Interviewer: The target is a DUF6894 domain-containing protein from Alphaproteobacteria, possibly a single domain of it: MPRFFFDIHDGEWSRDVEGVECADVVAACYEAKRVLPGMAVDHVPQDGDWHAITVLVTDEDRRPVYTATLSFAGQLLQGGEPT

The starting design is a minibinder of 82 residues: SNYSLSEIAELLKEGKKLLIKHMKEQGHDEVKVDNQALIGNNYVALFITKKDPSKYRFAVINLKTKEFTPITKKEFEEKFAQ

Structure prediction before any mutation:
Amino acid sequence: MPRFFFDIHDGEWSRDVEGVECADVVAACYEAKRVLPGMAVDHVPQDGDWHAITVLVTDEDRRPVYTATLSFAGQLLQGGEPT
Amino acid sequence: SNYSLSEIAELLKEGKKLLIKHMKEQGHDEVKVDNQALIGNNYVALFITKKDPSKYRFAVINLKTKEFTPITKKEFEEKFAQ
Repeated sequence: MPRFFFDIHDGEWSRDVEGVECADVVAACYEAKRVLPGMAVDHVPQDGDWHAITVLVTDEDRRPVYTATLSFAGQLLQGGEPT
Repeated sequence: SNYSLSEIAELLKEGKKLLIKHMKEQGHDEVKVDNQALIGNNYVALFITKKDPSKYRFAVINLKTKEFTPITKKEFEEKFAQ
């Protein structure tokens, strides 16, 4: 089976050195989309209202084939500001 | 090793916690990781510290033994080359 690499950016890059075998590029893209929400749950912002997590999928030659980003953006409204 | 992406994410979180702990013991209260990887049972990182933000640092932490080992830029690049 082809091997794909799943590099993650969440304030820093996590390089996937070993990779994961997937049936094809469609399966690799689905795997990337499937795991992003689980990663985001652990990174609810404690001191900010914006976060983004990006996956970069590369093939066996390290050529980019897919990327996806899950982001959160919140904003305090006037009625919620501390007095 | 055939870790799932979720398991890799948890091990990377453990590795970063250990890195921060070791650097705090060295007098560095803030660490910014720039790049990291899980290679077998090793957490490998490129990072900087607040006290010396122009100095790139490289380390390996064995997740089984918790041993911290500083490494060179060349050693780090070789691990990331595959």

Where do they meet?

Designer: Every structure and outcome here is a computed prediction, untested by experiment. The binder's first strand pairs with the target strand carrying Trp13, Ser14 and Arg15, and reaches Val17 in the target loop beyond. The binder's first helix rests against target Phe6 and Val35, with its Lys13 and Lys16 forming salt bridges to target Asp42 and Glu12, respectively.

Interviewer: Binder Asn35, in the first strand, only grazes target Trp13 and Arg15. True or false: Asn35→Lys is predicted to outperform the start in binding.

Designer: False, the two are predicted to roughly tie, so Asn35 stays. The variant's placement on the target is uncertain, so I can't say what the lysine touches.

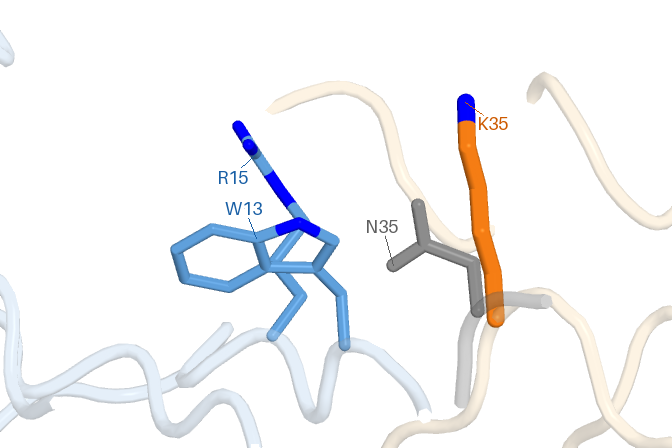
Binder Asn35→Lys beside target Trp13 and Arg15, with the old side chain gray, the new one orange and target residues blue. Here and below, any dashes link polar atoms that lie close in one sampled model; a bond that most other predictions lack is treated as absent in the text.

Interviewer: Leu12, in the binder's first helix, brushes target Ser14. Would the Leu12→Tyr variant lose grip?

Designer: Yes, its grip is predicted to loosen, and no reliable binding arrangement emerges. The larger ring may fit poorly there, though no contacts confirm that.

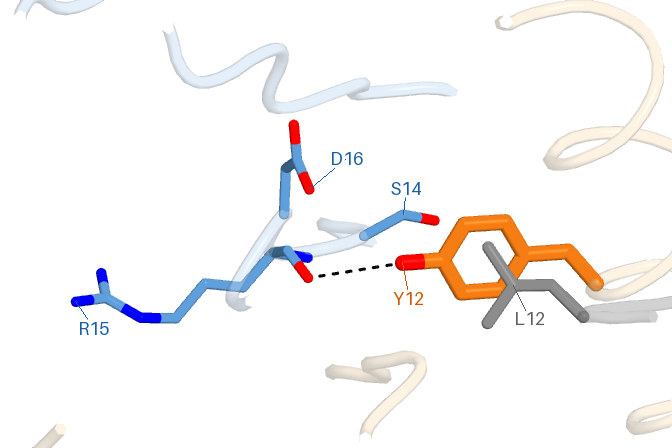
Binder Leu12→Tyr with target Ser14, Arg15 and Asp16.

Interviewer: Ser1, at the binder's tip, just reaches target Glu18. Tell me plainly whether Ser1→Glu helps or harms binding.

Designer: It harms predicted binding. The variant can't be placed with confidence, but repulsion between the new glutamate and target Glu18 is a plausible cause.

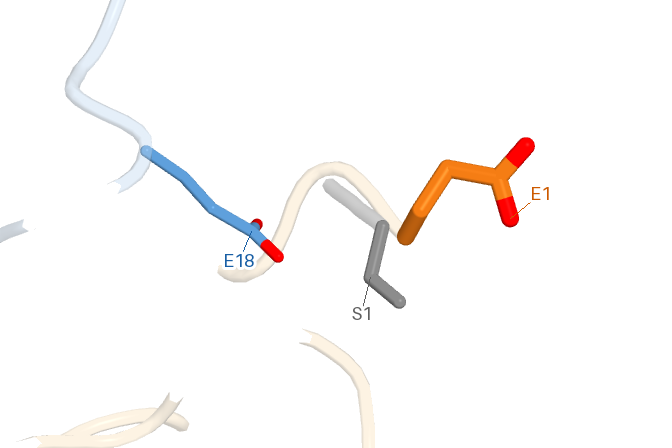
Binder Ser1→Glu with target Glu18.

Interviewer: Phe80, in the binder's second helix, lies against target Arg15 and hydrogen-bonds to it through its backbone. Would Phe80→Leu be worth keeping?

Designer: Yes, predicted binding improves, and this becomes the running best. Leucine preserves both contacts. Elsewhere, binder Lys32 gains a hydrogen bond to the backbone of target Gly11, and binder Gln82 settles against target Val17. The smaller side chain may let the binder seat itself better.

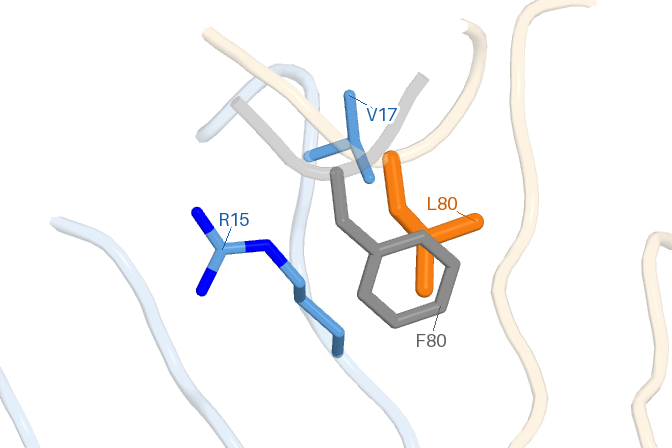
Binder Phe80→Leu with target Arg15 and Val17.

Interviewer: Next door, binder Lys79 has only glancing contact with target Val17. True or false: Lys79→Phe would outperform the running best.

Designer: False, it is predicted to underperform. Its position on the target is unresolved, so the contacts offer no explanation.

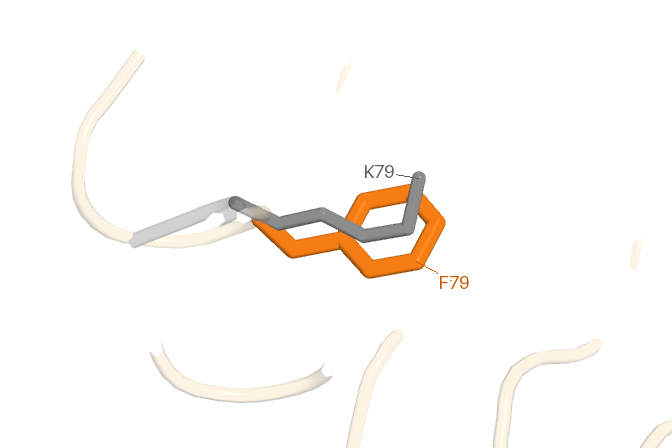
Binder Lys79→Phe, with no target residue close enough to draw.

Interviewer: Ala37, in the binder's first strand, sits against target Arg15. Would the Ala37→Val variant lose grip?

Designer: Yes, its modelled grip loosens greatly, with no dependable fit to the target. I suspect the space beside the paired strands accepts a methyl group but is too tight for valine's branch.

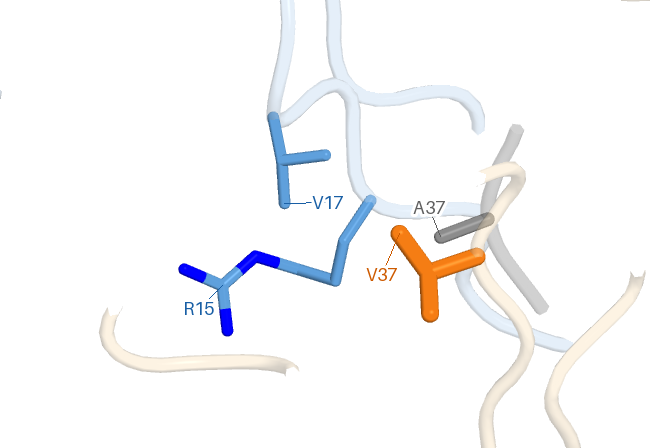
Binder Ala37→Val with target Arg15 and Val17.

Interviewer: On the same strand, binder Asp34 shares a backbone hydrogen bond with target Trp13. Plainly, does Asp34→Leu help or harm?

Designer: It harms predicted binding severely, and the complex becomes uncertain. Leucine could in principle make the same backbone bond, so that contact doesn't explain it. Aspartate's short, polar side chain may support the local shape.

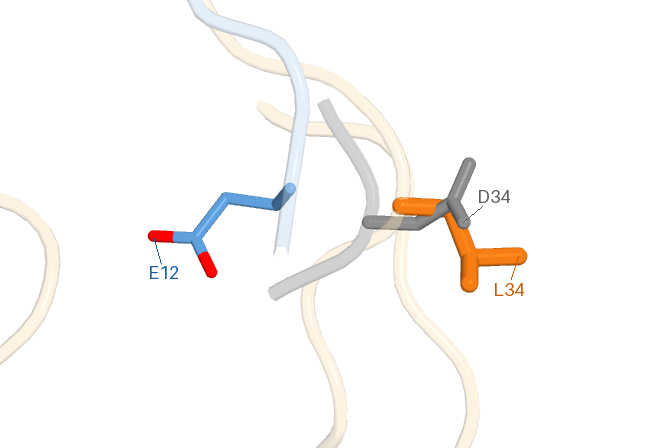
Binder Asp34→Leu with target Glu12.

Interviewer: Binder Gln36 pairs its backbone with target Trp13 and Arg15, and both touches and hydrogen-bonds to target Glu12 and Ser14. Would Gln36→His be worth keeping?

Designer: No, predicted binding declines, and there is no trustworthy arrangement to inspect. A rigid ring probably can't reproduce the reach and hydrogen bonding of glutamine's flexible amide.

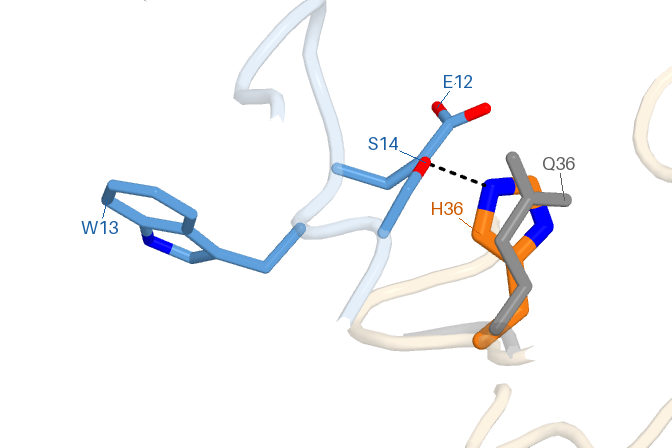
Binder Gln36→His with target Glu12, Trp13 and Ser14.

Interviewer: Gln82, at the binder's tail, rests on target Val17. True or false: Gln82→Ile would bind better than the running best.

Designer: False, the prediction is about a tie. Isoleucine finds no lasting contact. Binder Asn35 gains a hydrogen bond to target Arg15 while binder Leu80 loses its backbone bond to it, perhaps an even trade. Gln82 stays.

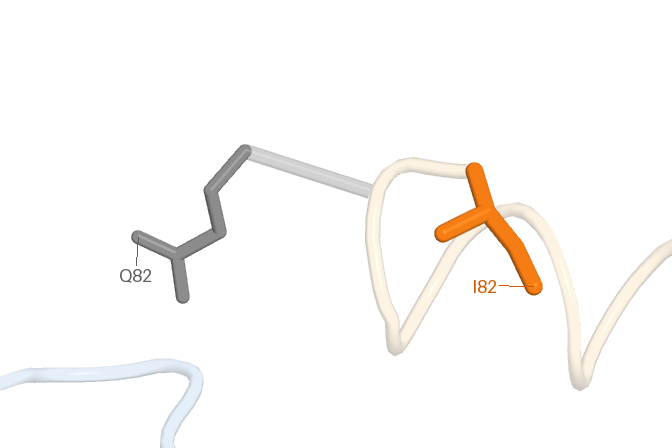
Binder Gln82→Ile, with the old binder laid onto the new pose and no target residue close enough to draw.

Interviewer: Ser6, in the binder's first helix, skims Arg34 and Val35 on the target's helix. Would the Ser6→Ile variant lose grip?

Designer: No, its predicted grip stays about the same. Isoleucine nestles against target Val35 and Gly38, but binder Lys32 loses its bond to target Gly11. Gain and loss may cancel, and the swap isn't carried forward.

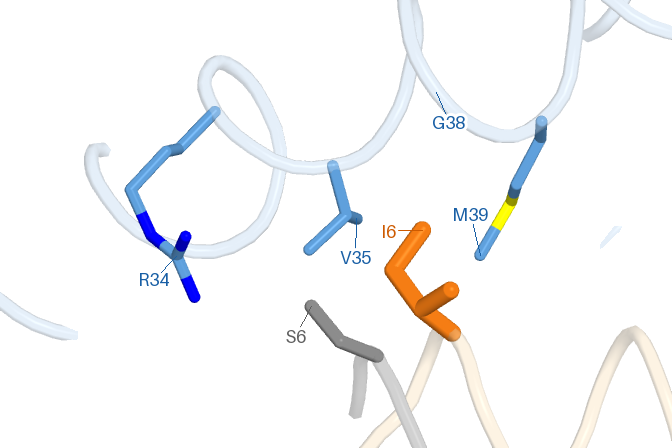
Binder Ser6→Ile with target Arg34, Val35, Gly38 and Met39.

Interviewer: Beside it, binder Leu5 presses against target Phe6 and Val35. Tell me plainly whether Leu5→Tyr helps or harms.

Designer: It harms binding in the prediction, leaving the binder's placement in doubt. This hydrophobic patch probably suits leucine better than a long, rigid ring with a polar tip.

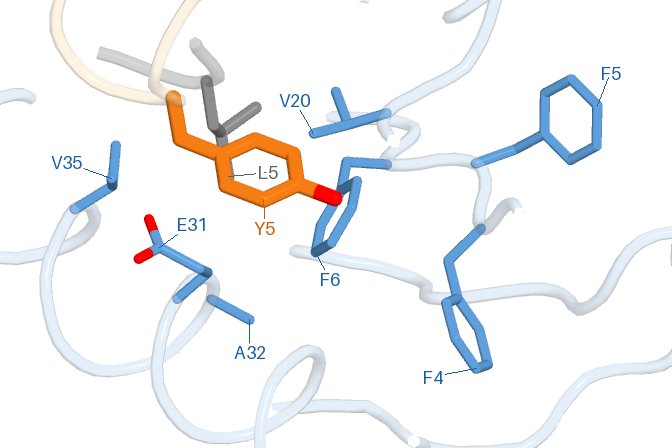
Binder Leu5→Tyr laid onto the earlier design's pose, with target residues including Phe6, Val20, Glu31 and Val35.

Interviewer: Ile39, in the binder's first strand, leans on target Val17. If Ile39→Thr were adopted, would it be worth keeping?

Designer: No, expected binding declines, and no convincing complex forms. Threonine is similarly branched but smaller and more polar, so it likely covers that valine less well.

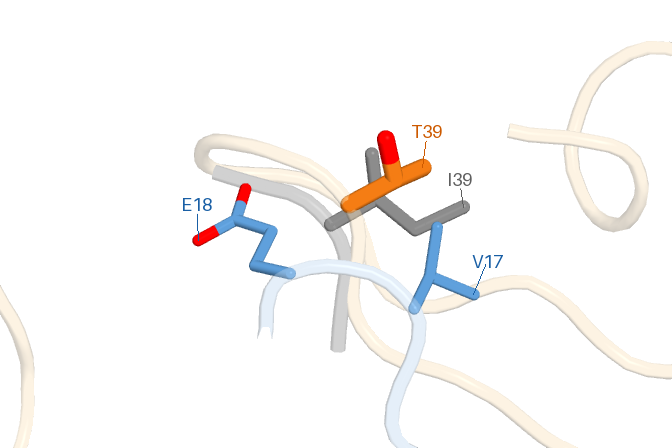
Binder Ile39→Thr with target Val17 and Glu18.

Interviewer: Binder Leu80 has its packing and backbone bond with target Arg15. True or false: Leu80→Tyr would outperform the running best.

Designer: False, it is expected to bind worse, and its contacts can't be read reliably. Leucine beats both phenylalanine and tyrosine here, which suggests a preference for a smaller, nonaromatic side chain.

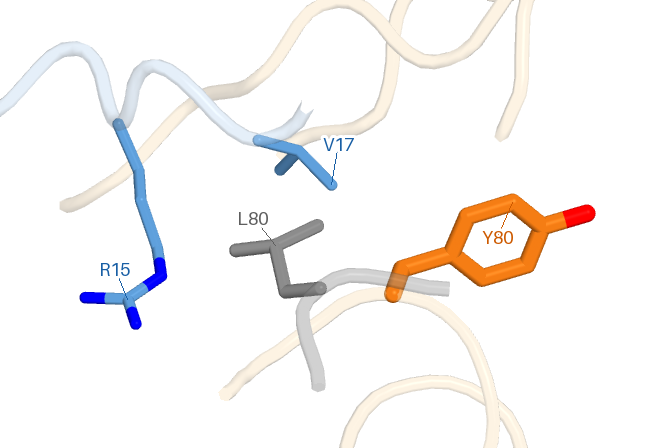
Binder Leu80→Tyr with target Arg15 and Val17.

Interviewer: The binder's Ile8, in its first helix, has no consistent contact with the target. Would the Ile8→Lys variant lose grip?

Designer: No, its predicted grip tightens greatly, making it the running best. Lys8 forms a salt bridge with target Asp16, hydrogen-bonds to the backbone of target Gly19 and lies along target Val20. Meanwhile, target Arg15 trades its bond with binder Leu80 for one with binder Asn35. Lysine seems to suit this acidic loop twice over: its hydrocarbon stem supplies reach and packing, and its charged tip finds polar partners.

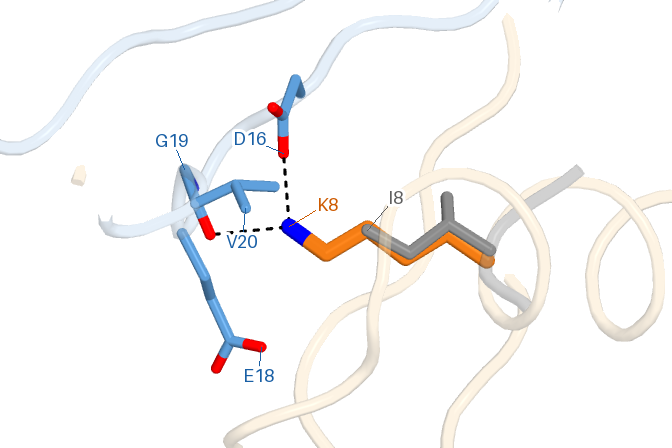
Binder Ile8→Lys with target Asp16, Glu18, Gly19 and Val20.

Interviewer: Binder Asp34 still pairs with the backbone of target Trp13. Does Asp34→Pro help or harm?

Designer: It harms computed binding, although that bond survives. Binder Val33 gains a backbone hydrogen bond to target Glu12, but both it and binder Lys16 stop packing against that residue, and binder Asn35 loses its bond to target Arg15. As with leucine, removing aspartate may disturb how this stretch sits.

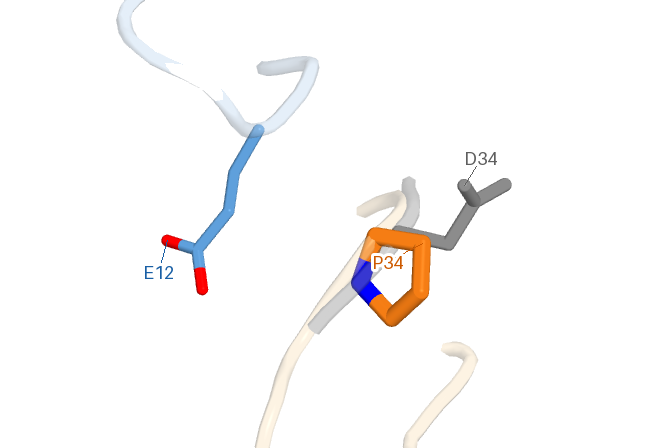
Binder Asp34→Pro with target Glu12.

Interviewer: Back to binder Leu5, against target Phe6 and Val35. Would Leu5→His be worth keeping?

Designer: No, modelled binding declines. Histidine keeps both contacts and adds a hydrogen bond to target Glu31, while binder Gln36 gains packing against target Glu12. But links disappear between binder Lys8 and target Gly19, binder Lys13 and target Asp42, and binder Gly40 and target Glu18. Like tyrosine, this polar ring may fit awkwardly, here shifting the binder at the expense of other contacts.

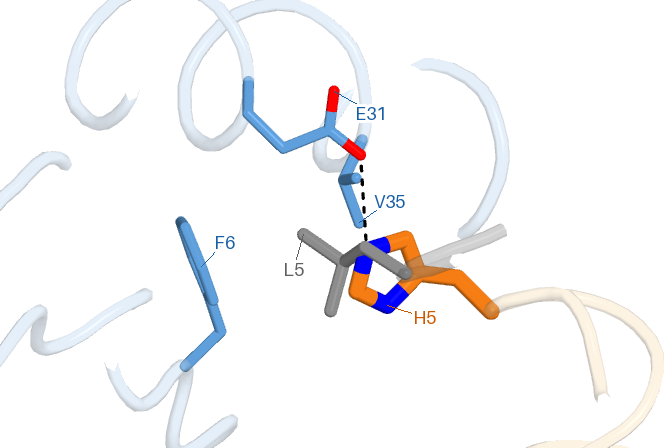
Binder Leu5→His with target Phe6, Glu31 and Val35.

Interviewer: Binder Lys8 engages target Asp16, Gly19 and Val20. True or false: Lys8→Ala would outperform the running best.

Designer: False, it is predicted to underperform by a wide margin. Alanine holds none of those contacts, and target Arg15 switches its hydrogen bond from binder Asn35 back to Leu80. Since isoleucine and alanine both fall far short, the benefit likely comes from lysine's own interactions, beyond any relief from isoleucine's bulk.

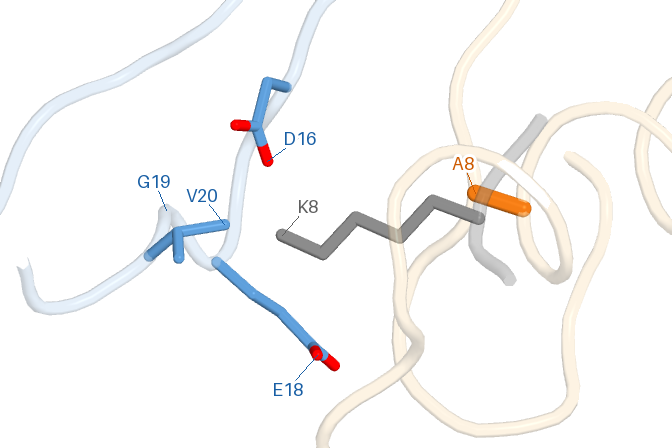
Binder Lys8→Ala with target Asp16, Glu18, Gly19 and Val20.

Interviewer: Ala9, in the binder's first helix, makes no stable contact with the target. Would the Ala9→Ile variant lose grip?

Designer: No, its grip is predicted to tighten, and it becomes the running best. Ile9 reaches the target's Ile8 and Val35, and binder Ser6 gains a hydrogen bond to target Arg34. The larger side chain probably fills hydrophobic space that alanine leaves open.

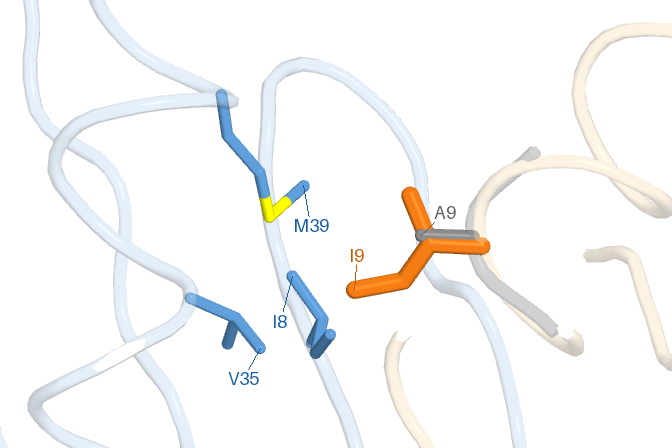
Binder Ala9→Ile with target Ile8, Val35 and Met39.

Interviewer: Which design comes out best overall?

Designer: The one carrying Phe80→Leu, Ile8→Lys and Ala9→Ile. It is predicted to bind far better than the start, with a confidently modelled interface. Its sequence is: SNYSLSEKIELLKEGKKLLIKHMKEQGHDEVKVDNQALIGNNYVALFITKKDPSKYRFAVINLKTKEFTPITKKEFEEKLAQ

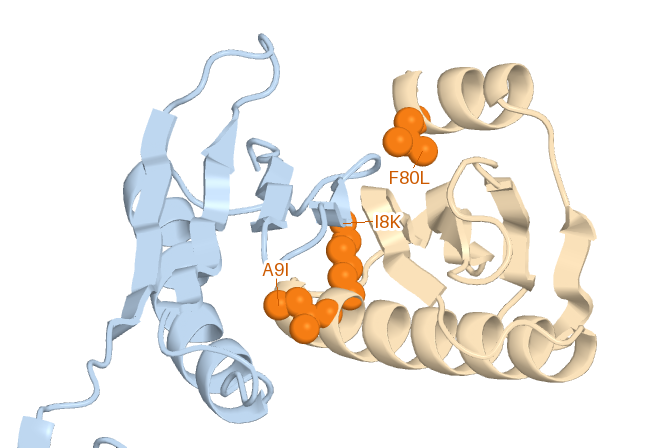
The whole final complex, with the target pale blue, the binder pale orange and side chains that differ from the start as orange spheres.

Interviewer: So what does this target want from a binder?

Designer: On the binder's first helix, the predictions favor lysine at position 8, reaching target Asp16 and its loop, and aliphatic side chains at 5 and 9, leucine and isoleucine, covering target Phe6, Ile8 and Val35. Binder Lys13 and Lys16 add salt bridges, though no variant tests them.

Along the binder's first strand, they favor backbone pairing with target Trp13 and Arg15, with aspartate at 34, glutamine's amide at 36, a small alanine at 37 and a hydrophobic isoleucine at 39 against target Val17. At binder position 80, they prefer leucine to either aromatic residue tried.

They disfavor polar rings at binder positions 5 and 36, aromatics at 12 and 79, glutamate at 1, threonine at 39 and proline at 34. The largest predicted penalties come from enlarging Ala37 to valine, putting leucine at 34 and giving up Lys8.